Engineer: What surface does this antibody Fv cover on its target, a bacterial XRE family transcriptional regulator?

Analyst: It lies across a helical face, an adjoining loop and strand, and the proline-rich tail. Every structure and binding outcome here is computed rather than measured.

Engineer: The target sequence is: MSVTVNNRFAVLLAEKRVKERRNISLQEVAKGTGISRQSLYAWENNDVHRFDDVIINALCQYFGIKPGELFEYIEDETPPPAKKKK

The starting heavy chain (HC) and light chain (LC) are: VH: QVQLVQSGGGVVQPRRSLRLSCAASGFTIIEYHMHWVRQAPGKGLEWVAVIMSYSGSQYYADSVKGRFTVSRDNSKNTLYLQMNSLRAEDTSVYYCARELSYRPRGGRRRRMLATWGQGTLVTVSS VL: QPVLTQPPSASGSPGQRVTISCSGSSSKFASYAINWYQQLPGTAPKLLIYSNNNRPSGVPDRFSGSKSGTSASLAISGLQSEDEAVYYCAAYPNTPNQPYVFGGGTKLTVL

The two are predicted to dock like this:
């Protein structure tokens, strides 16, 4: 079985929006982390292939988490049309 | 089977509002990026909006930003497009679409609009 | 913003091979993966090719895609009358302002 590293940015952002009862924009996250909107968008889409510890530290500090909470292993994704709903 | 069924179109006067619905079956909408794409009569496809899987982040084309709102109701498995301050140039067939994506080994994420609704005509005329 | 340019029309006779080109104005075109959509008259677009050259299940093998650093092509061999449609190329520039961009479409006429 093959697995890959994914990030939990989209989930963490959703949890923060619920906890703070407001729609936190990507622009606001950018201001709070010093990370560009473009880079955060790539994180949100799980399309980051190289991990910079400066960015990891900023995200962990912003969300109040440890680095291990930012990442997960998942089974490798299959290409369409074989891609299935969860 | 995977299906998107649209409703809510019609003829409306300028500066009025309309809400489009896109009901999903065979999959859970929170798990996918869900898009709206429109097509003016006799013209090509224009991307309009997306609501992102899980996070619920919303992004809009400049032509509709501030006037349109994409949303979802996860309990009804339904995607919406709220269209305010409508203009004649918003006259189009509106499609909802489900994004599928995958990341090939060692490669960048591949994305596609794999499932489309049947389309809903919105006509804005005085 | 990236612009995808397609010829407005193409034509061929039954049984022939036709190609439809798609080129980008952006220097980043070489990095884009290109999708193709078929839109039959009066219907929604349908995914025909994804990631430059892959066919989804249910798409006949007479449809194929290719891409170089400067252009992408959709090829249709063994042309049939039901292939008469508008074909769109598309890219996803991976920006929040424009997650998808479509070419202008190519109307294919089967003679």
């Amino acid at each position: 079985m093959s697995v890959t590293v994914n990030n939990r940015f989209a989930v963490l952002l959703a949890e923060k929006r619920v906890k703070e009862r407001r729609n936190i924009s990507l622009q606001e996250v950018a201001k709070g982390t010093g990370i560009s909107r473009q880079s955060l968008y790539a994180w949100e889409n799980n399309d980051v292939h190289r991990f910079d510890d400066v960015i990891i530290n900023a995200l962990c500090q912003y969300f109040g988490i440890k680095p291990g909470e930012l990442f997960e292993y998942i089974e490798d994704e299959t290409p369409p049309p074989a891609k299935k709903k969860k | 089977q995977v299906q998107l069924v649209q409703s809510g179109g019609g003829v409306v006067q300028p500066r009025r509002s309309l809400r489009l619905s896109c009901a999903a079956s065979g999959f859970t909408i929170i798990e996918y990026h869900m898009h709206w794409v429109r097509q003016a009569p006799g013209k090509g496809l224009e991307w309009v909006a997306v609501i992102m899987s899980y996070s619920g982040s919303q992004y809009y084309a400049d032509s509709v930003k501030g006037r349109f709102t994409v949303s979802r109701d996860n309990s009804k498995n339904t995607l919406y497009l709220q269209m305010n301050s409508l203009r004649a140039e918003d006259t189009s067939v509106y499609y909802c679409a489900r994004e599928l994506s995958y990341r090939p080994r060692g490669g960048r994420r591949r994305r596609m609009l794999a499932t489309w609704g049947q389309g809903t005509l919105v006509t804005v005329s005085s | 913003q990236p612009v995808l340019t397609q010829p407005p029309s193409a034509s061929g006779s039954p049984g022939q091979r036709v190609t439809i080109s798609c080129s980008g104005s952006s220097s980043k075109f070489a990095s884009y993966a290109i999708n193709w959509y078929q839109q039959l008259p009066g219907t929604a677009p349908k995914l025909l090719i994804y990631s430059n050259n892959n066919r989804p299940s249910g798409v006949p093998d007479r449809f194929s895609g290719s891409k170089s650093g400067t252009s992408a092509s959709l090829a249709i061999s063994g042309l049939q009358s039901e292939d008469e449609a508008v074909y769109y190329c598309a890219a996803y520039p991976n920006t929040p302002n424009q997650p998808y961009v479509f070419g202008g479409g190519t109307k294919l006429t089967v003679l």

Numbering is sequential along each chain, and the starting design is our first reference. LC Thr95, in CDR-L3, only grazes the target's Gln38 and Tyr41. Is predicted binding better after LC T95D, or not?

Analyst: Better, yes, so this variant becomes the reference. Asp95 itself just brushes Tyr41, but LC Pro96 now rests against the target's Arg37 and LC Pro99 against Tyr41. The benefit may come from how the loop settles.

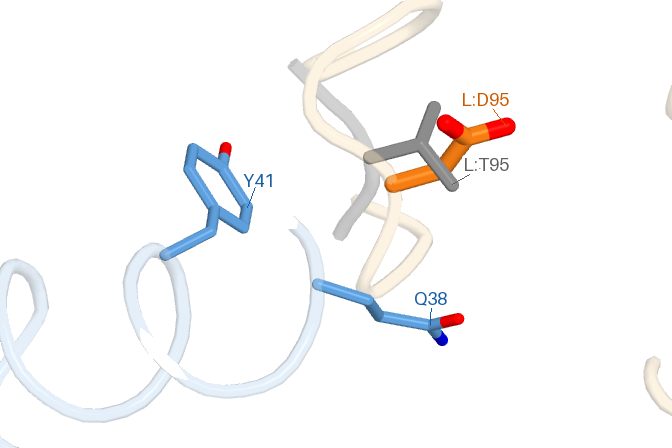
LC T95D beside target Gln38 and Tyr41, with the old side chain gray, the new one orange and target residues blue. Here and below, any dashes link polar atoms that lie close in one sampled model; the text counts only contacts that most of the models share.

Engineer: HC Arg109, in CDR-H3, hydrogen-bonds to the backbone of target Asn45 and Asn46, and also contacts Asp47. Does HC R109S reduce predicted affinity?

Analyst: Yes, it seems to decrease, so the reference stays. Serine hydrogen-bonds to Asp47 but loses both asparagines. It probably lacks the reach to span this acidic, polar stretch.

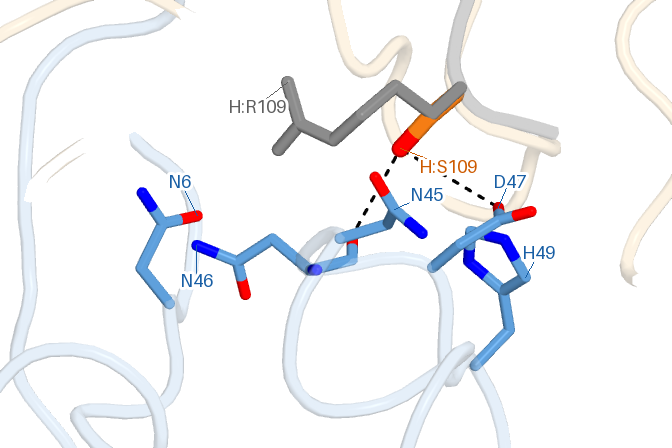
HC R109S with target Asn45, Asn46 and Asp47.

Engineer: Take HC L100I+R108Y with LC S57H+N94D. HC Leu100 has no lasting contact, HC Arg108 skims target Asp47 and His49, LC Ser57 skims Ala82, and the LC Asn94 backbone bonds to Gln38. Is the set predicted to be affinity-enhancing, affinity-reducing or affinity-neutral?

Analyst: Affinity-reducing, and it is dropped. Ile100 meets Pro80, Tyr108 meets His49 and His57 brushes the tail. Asp94 keeps the backbone bond but brings a negative charge near the target's Asp47, while HC Arg109 loses its hold on Asn45 and Asp47. Repulsion is plausible, though no single mutation can be blamed.

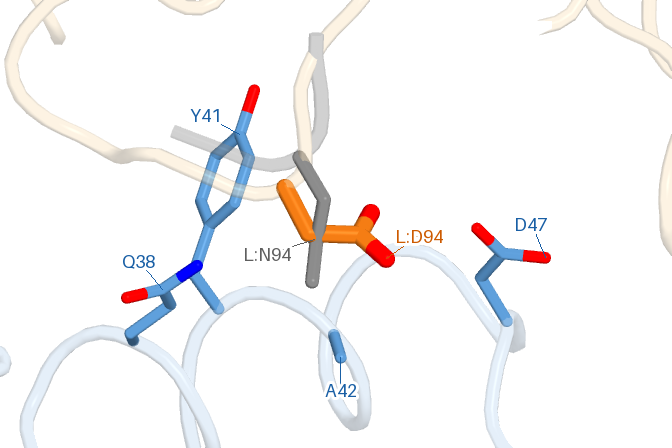
LC N94D with target Gln38, Tyr41, Ala42 and Asp47.

Engineer: HC Ser55, in CDR-H2, sits against target Ala10, hydrogen-bonds to Glu44, and bonds through its backbone to Arg17. Does the model bind better after HC S55E?

Analyst: No, it's far worse, and serine stays. The prediction cannot place this variant reliably, so its contacts are unknown. A longer, negative side chain beside Glu44 would likely crowd and repel it.

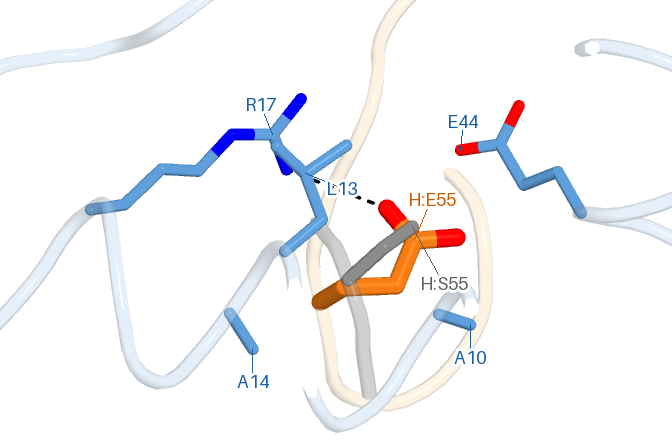
HC S55E with target Ala10, Arg17 and Glu44.

Engineer: HC S55M replaces the same serine with an uncharged residue. Does that reduce computed affinity?

Analyst: Yes, it seems to fall sharply, so serine stays again. Methionine lies against the target's Ala10, Val11 and Ala14, but the bonds to Arg17 and Glu44 disappear. Charge alone therefore cannot explain both results: the site appears to need a small hydrogen-bonding residue.

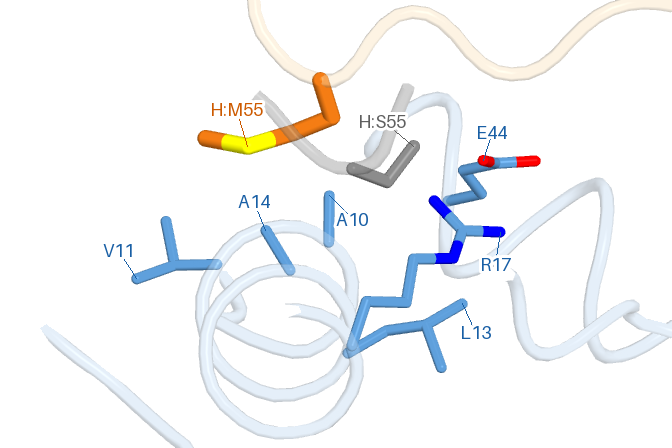
HC S55M with target Ala10, Val11, Ala14, Arg17 and Glu44.

Engineer: HC Arg111, in CDR-H3, has only glancing contact with target Tyr41 and Asn45 in the reference. How would you categorise HC R111E?

Analyst: Affinity-reducing in the prediction, so it is set aside. Glutamate hydrogen-bonds to Asn45, but HC Tyr54 leaves Val11 and LC Asn94 loses Gln38. Reversing the charge may be costly near a patch containing the target's Glu44 and Asp47.

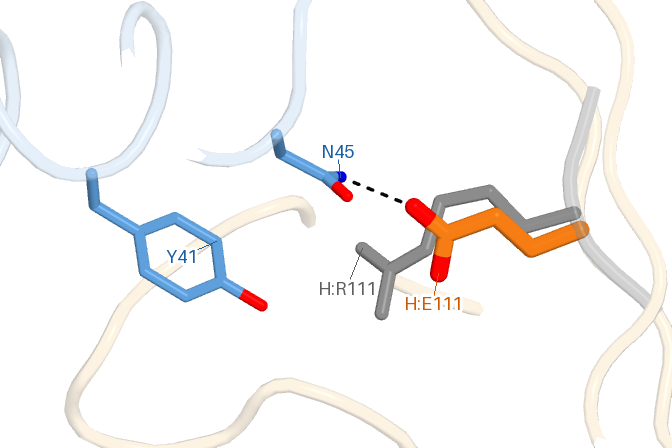
HC R111E with target Tyr41 and Asn45.

Engineer: HC Ser101, in the same loop, just brushes target Glu77. Is binding expected to be better after HC S101R?

Analyst: No, it's worse, and the reference holds. Arginine bonds to the Asn45 backbone, while HC Arg109 loses that same bond, though it gains one to Asn6. HC Gly107 also lets go of His49. The new side chain may displace existing contacts.

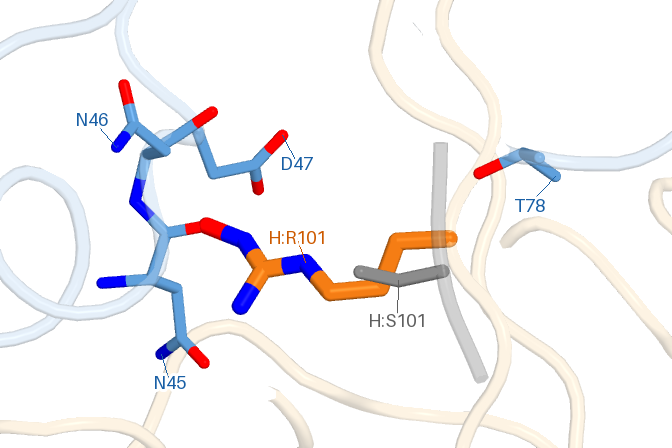
HC S101R with target Asn45, Asn46, Asp47 and Thr78.

Engineer: HC S101A instead removes that serine's hydroxyl. Does it lower predicted affinity?

Analyst: Yes, affinity seems to decrease, so Ser101 remains. Alanine still brushes Glu77 and its neighbours gain contact with the target's tail, but HC Arg103 loses its bond to Val5 and HC Gly107 its bond to His49. Since both larger and smaller replacements disturb the loop, serine may help shape it.

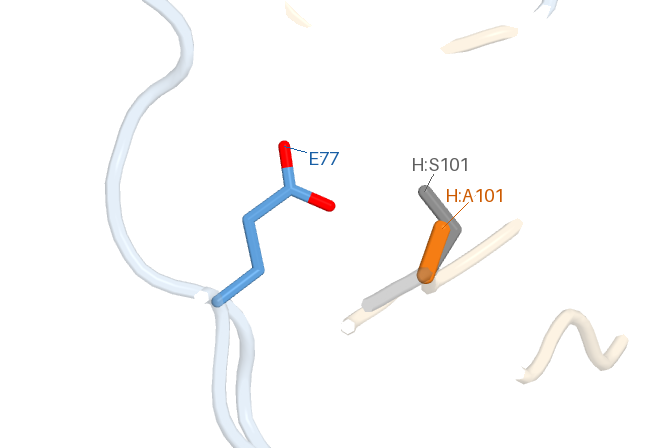
HC S101A with target Glu77.

Engineer: HC Met52, in CDR-H2, rests against target Tyr41 and Glu44. Which category fits HC M52R?

Analyst: Strongly affinity-reducing, by prediction, and methionine is kept. No dependable bound arrangement emerges. Nearby Glu44 might seem to invite arginine, but this position probably needs nonpolar packing and cannot accommodate a bulky charged group.

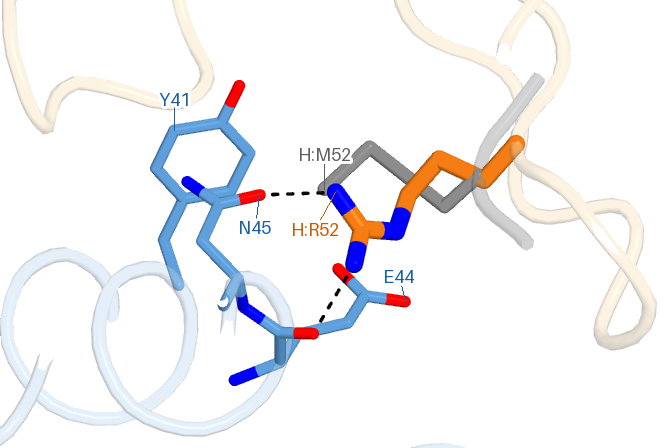
HC M52R with target Tyr41, Glu44 and Asn45.

Engineer: LC Pro96 lies against target Arg37 and Tyr41. Is modelled binding better after LC P96L?

Analyst: Not better; it is about unchanged, so proline stays. Leucine keeps both contacts and adds packing and a backbone hydrogen bond with Gln38. Either nonpolar residue seems adequate, and the contacts don't explain why the additions bring no gain.

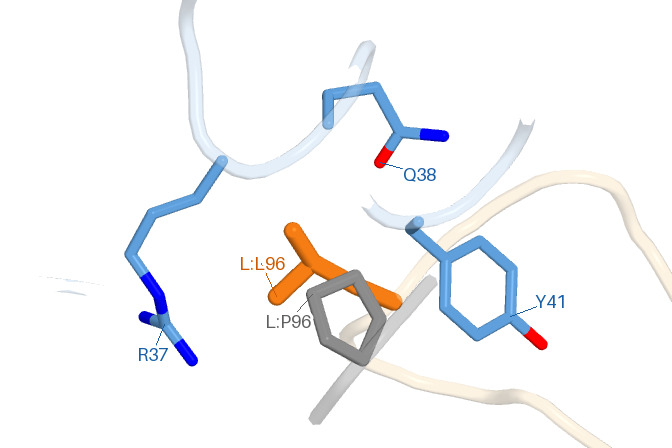
LC P96L with target Arg37, Gln38 and Tyr41.

Engineer: HC Tyr54, in CDR-H2, leans on target Ala10 and Val11. Does HC Y54R reduce expected affinity?

Analyst: No, it seems to increase, and this is the new reference. Arginine forms a salt bridge with the target's Glu72, and HC Arg103 gains a backbone bond to Glu77. A long, positive side chain probably reaches an acidic partner that tyrosine leaves unused.

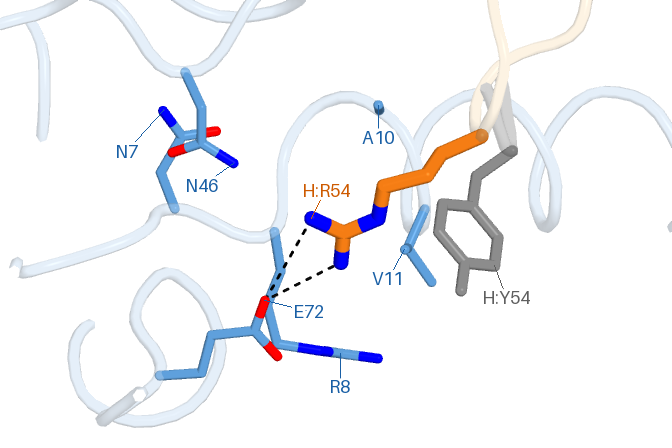
HC Y54R with target Ala10, Val11 and Glu72.

Engineer: LC Asn94 bonds to target Gln38 through its backbone. How does the prediction classify LC N94L?

Analyst: Affinity-neutral, so the reference is unchanged. Leucine retains that bond, which needs no particular side chain, and nestles against Tyr41 and Ala42. Meanwhile HC His33 loses its bond to Asn45 and HC Arg109 slips off Asn46, so gains and losses may cancel.

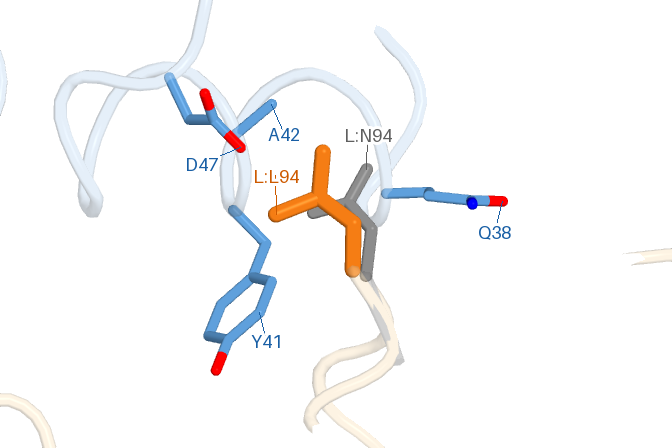
LC N94L with target Gln38, Tyr41, Ala42 and Asp47.

Engineer: Consider HC R54I+S55F with LC P93S+D95E. HC Arg54 pairs with target Glu72, HC Ser55 bonds to Arg17 and Glu44, and LC Pro93 and Asp95 graze Tyr41. Is predicted binding better, or not?

Analyst: It's far worse, and none of these is kept. Ile54 and Ser93 make no lasting contact, though Glu95 bonds to Gln38. Phe55 covers Ala10, Val11 and Ala14 but gives up serine's hydrogen bonds, as methionine does. Losing those and the salt bridge is a likely cause, although the effects cannot be separated.

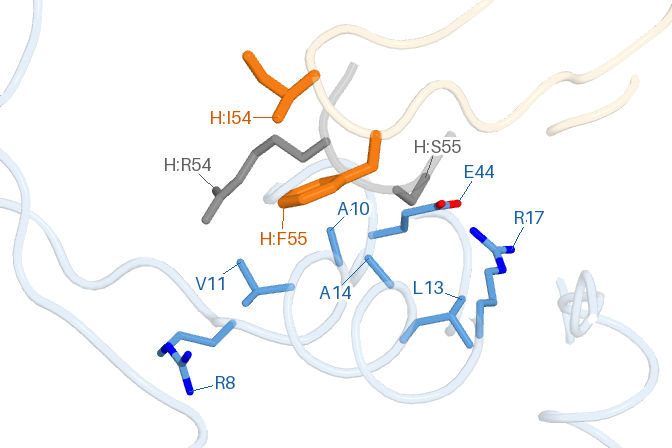
HC R54I+S55F with target Ala10, Val11, Ala14, Arg17 and Glu44.

Engineer: HC Glu31, in CDR-H1, has no consistent contact with the target. Does HC E31N reduce computed affinity?

Analyst: No, it seems steady, and the reference stands. Asparagine is equally uninvolved, which probably explains the tolerance. LC Asn97 loses a bond to the target's Arg37, at no evident cost.

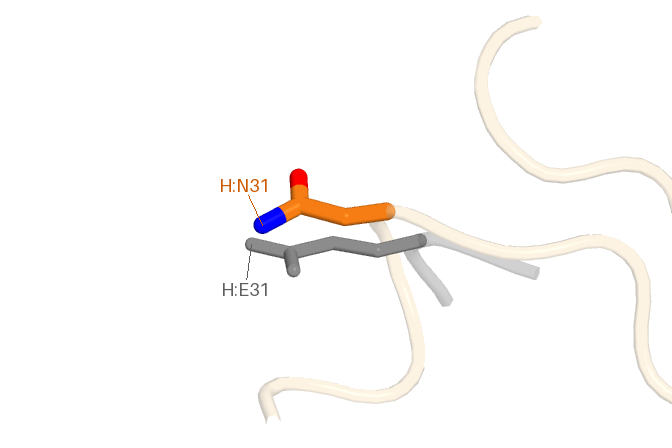
HC E31N, with no target residue close enough to be drawn.

Engineer: Take HC H33Q with LC Y92F+N94L+N97D. HC His33 bonds to target Asn45, LC Tyr92 has no regular contact, the LC Asn94 backbone bonds to Gln38, and LC Asn97 bonds to Arg37. What is the predicted category?

Analyst: Affinity-enhancing, and the whole set enters the reference. Gln33 preserves the Asn45 bond, Phe92 remains out of contact, Leu94 lies against Asp47, and Asp97 forms a salt bridge with Arg37. HC Arg111 also bonds to Asn45. The charge pair is an attractive explanation, particularly as N94L alone is neutral, but the credit belongs to the combination.

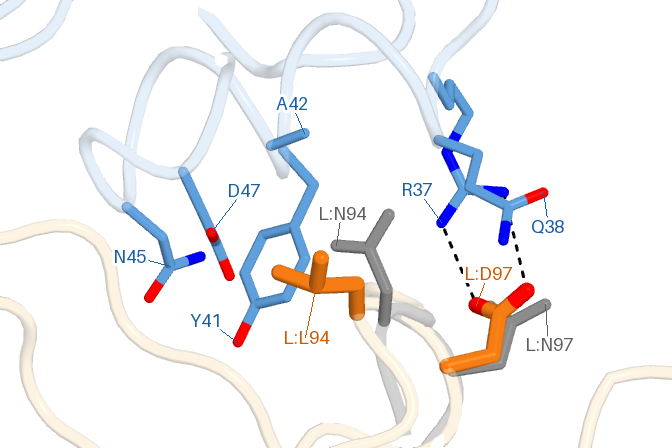
LC N94L+N97D with target Arg37, Gln38, Tyr41 and Asp47.

Engineer: Consider HC R54Y with LC N54K+L94N+D95T. HC Arg54 touches target Val11 and pairs with Glu72, LC Asn54 has no stable contact, LC Leu94 meets Asp47, and LC Asp95 grazes Tyr41. Is binding predicted to be better?

Analyst: No, far worse, so the reference remains. Tyr54 only skims Ala14, Lys54 finds no partner, and Asn94 and Thr95 make faint contacts around Gln38 and Tyr41. The Glu72 bridge is gone. The drop fits the reversal of the earlier gains at HC 54 and LC 95, without showing each mutation's share.

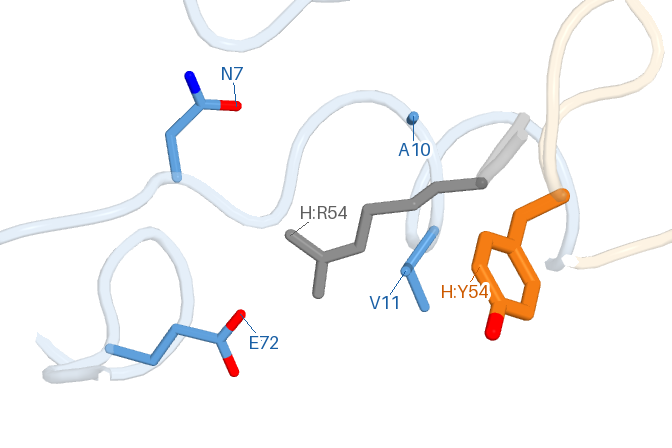
HC R54Y with target Asn7, Ala10, Val11 and Glu72.

Engineer: Which design comes out best overall?

Analyst: The one carrying HC H33Q+Y54R and LC Y92F+N94L+T95D+N97D. It is predicted to bind far better than the start, with a confidently modelled interface. Its sequence is: VH: QVQLVQSGGGVVQPRRSLRLSCAASGFTIIEYQMHWVRQAPGKGLEWVAVIMSRSGSQYYADSVKGRFTVSRDNSKNTLYLQMNSLRAEDTSVYYCARELSYRPRGGRRRRMLATWGQGTLVTVSS VL: QPVLTQPPSASGSPGQRVTISCSGSSSKFASYAINWYQQLPGTAPKLLIYSNNNRPSGVPDRFSGSKSGTSASLAISGLQSEDEAVYYCAAFPLDPDQPYVFGGGTKLTVL

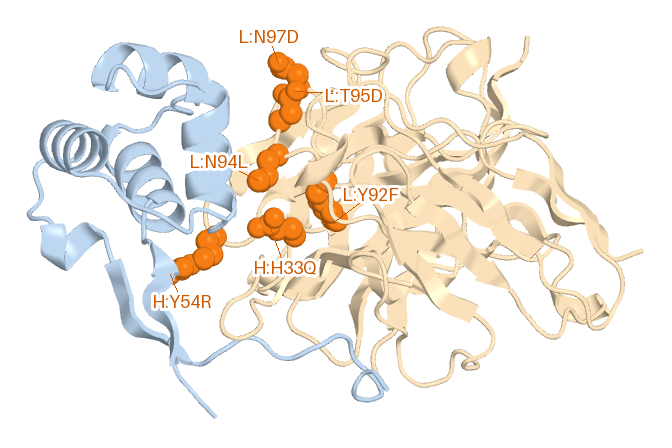
The whole final complex, with the target pale blue, the binder pale orange and side chains that differ from the start as orange spheres.

Engineer: What does this target want from a binder?

Analyst: The predictions favor a close fit around the target's Tyr41, Glu44 and Asn45. That means nonpolar HC Met52, aromatic HC Tyr59, a hydrogen-bonding residue at HC 33, and small hydroxyl-bearing HC Ser55 and Ser57 engaging Arg17 and Glu44.

Around that core they favor complementary charge: HC Arg54 for the target's Glu72, and HC Arg109 and Arg111 along Asn45 to Asp47. LC Asp97 opposite Arg37 fits this pattern, though it is only seen in combination. LC Asp95 and HC Ser101 seem to help indirectly. Proline or leucine at LC 96 suits Tyr41, while HC Leu100, Tyr102 and Met112 cover the tail.

They argue against enlarging HC 55, putting arginine at HC 52 or 101, shortening HC 109 and, more tentatively, placing acids near Asp47. Extra contacts are not expected to help when they cost the hydrogen bonds already in place.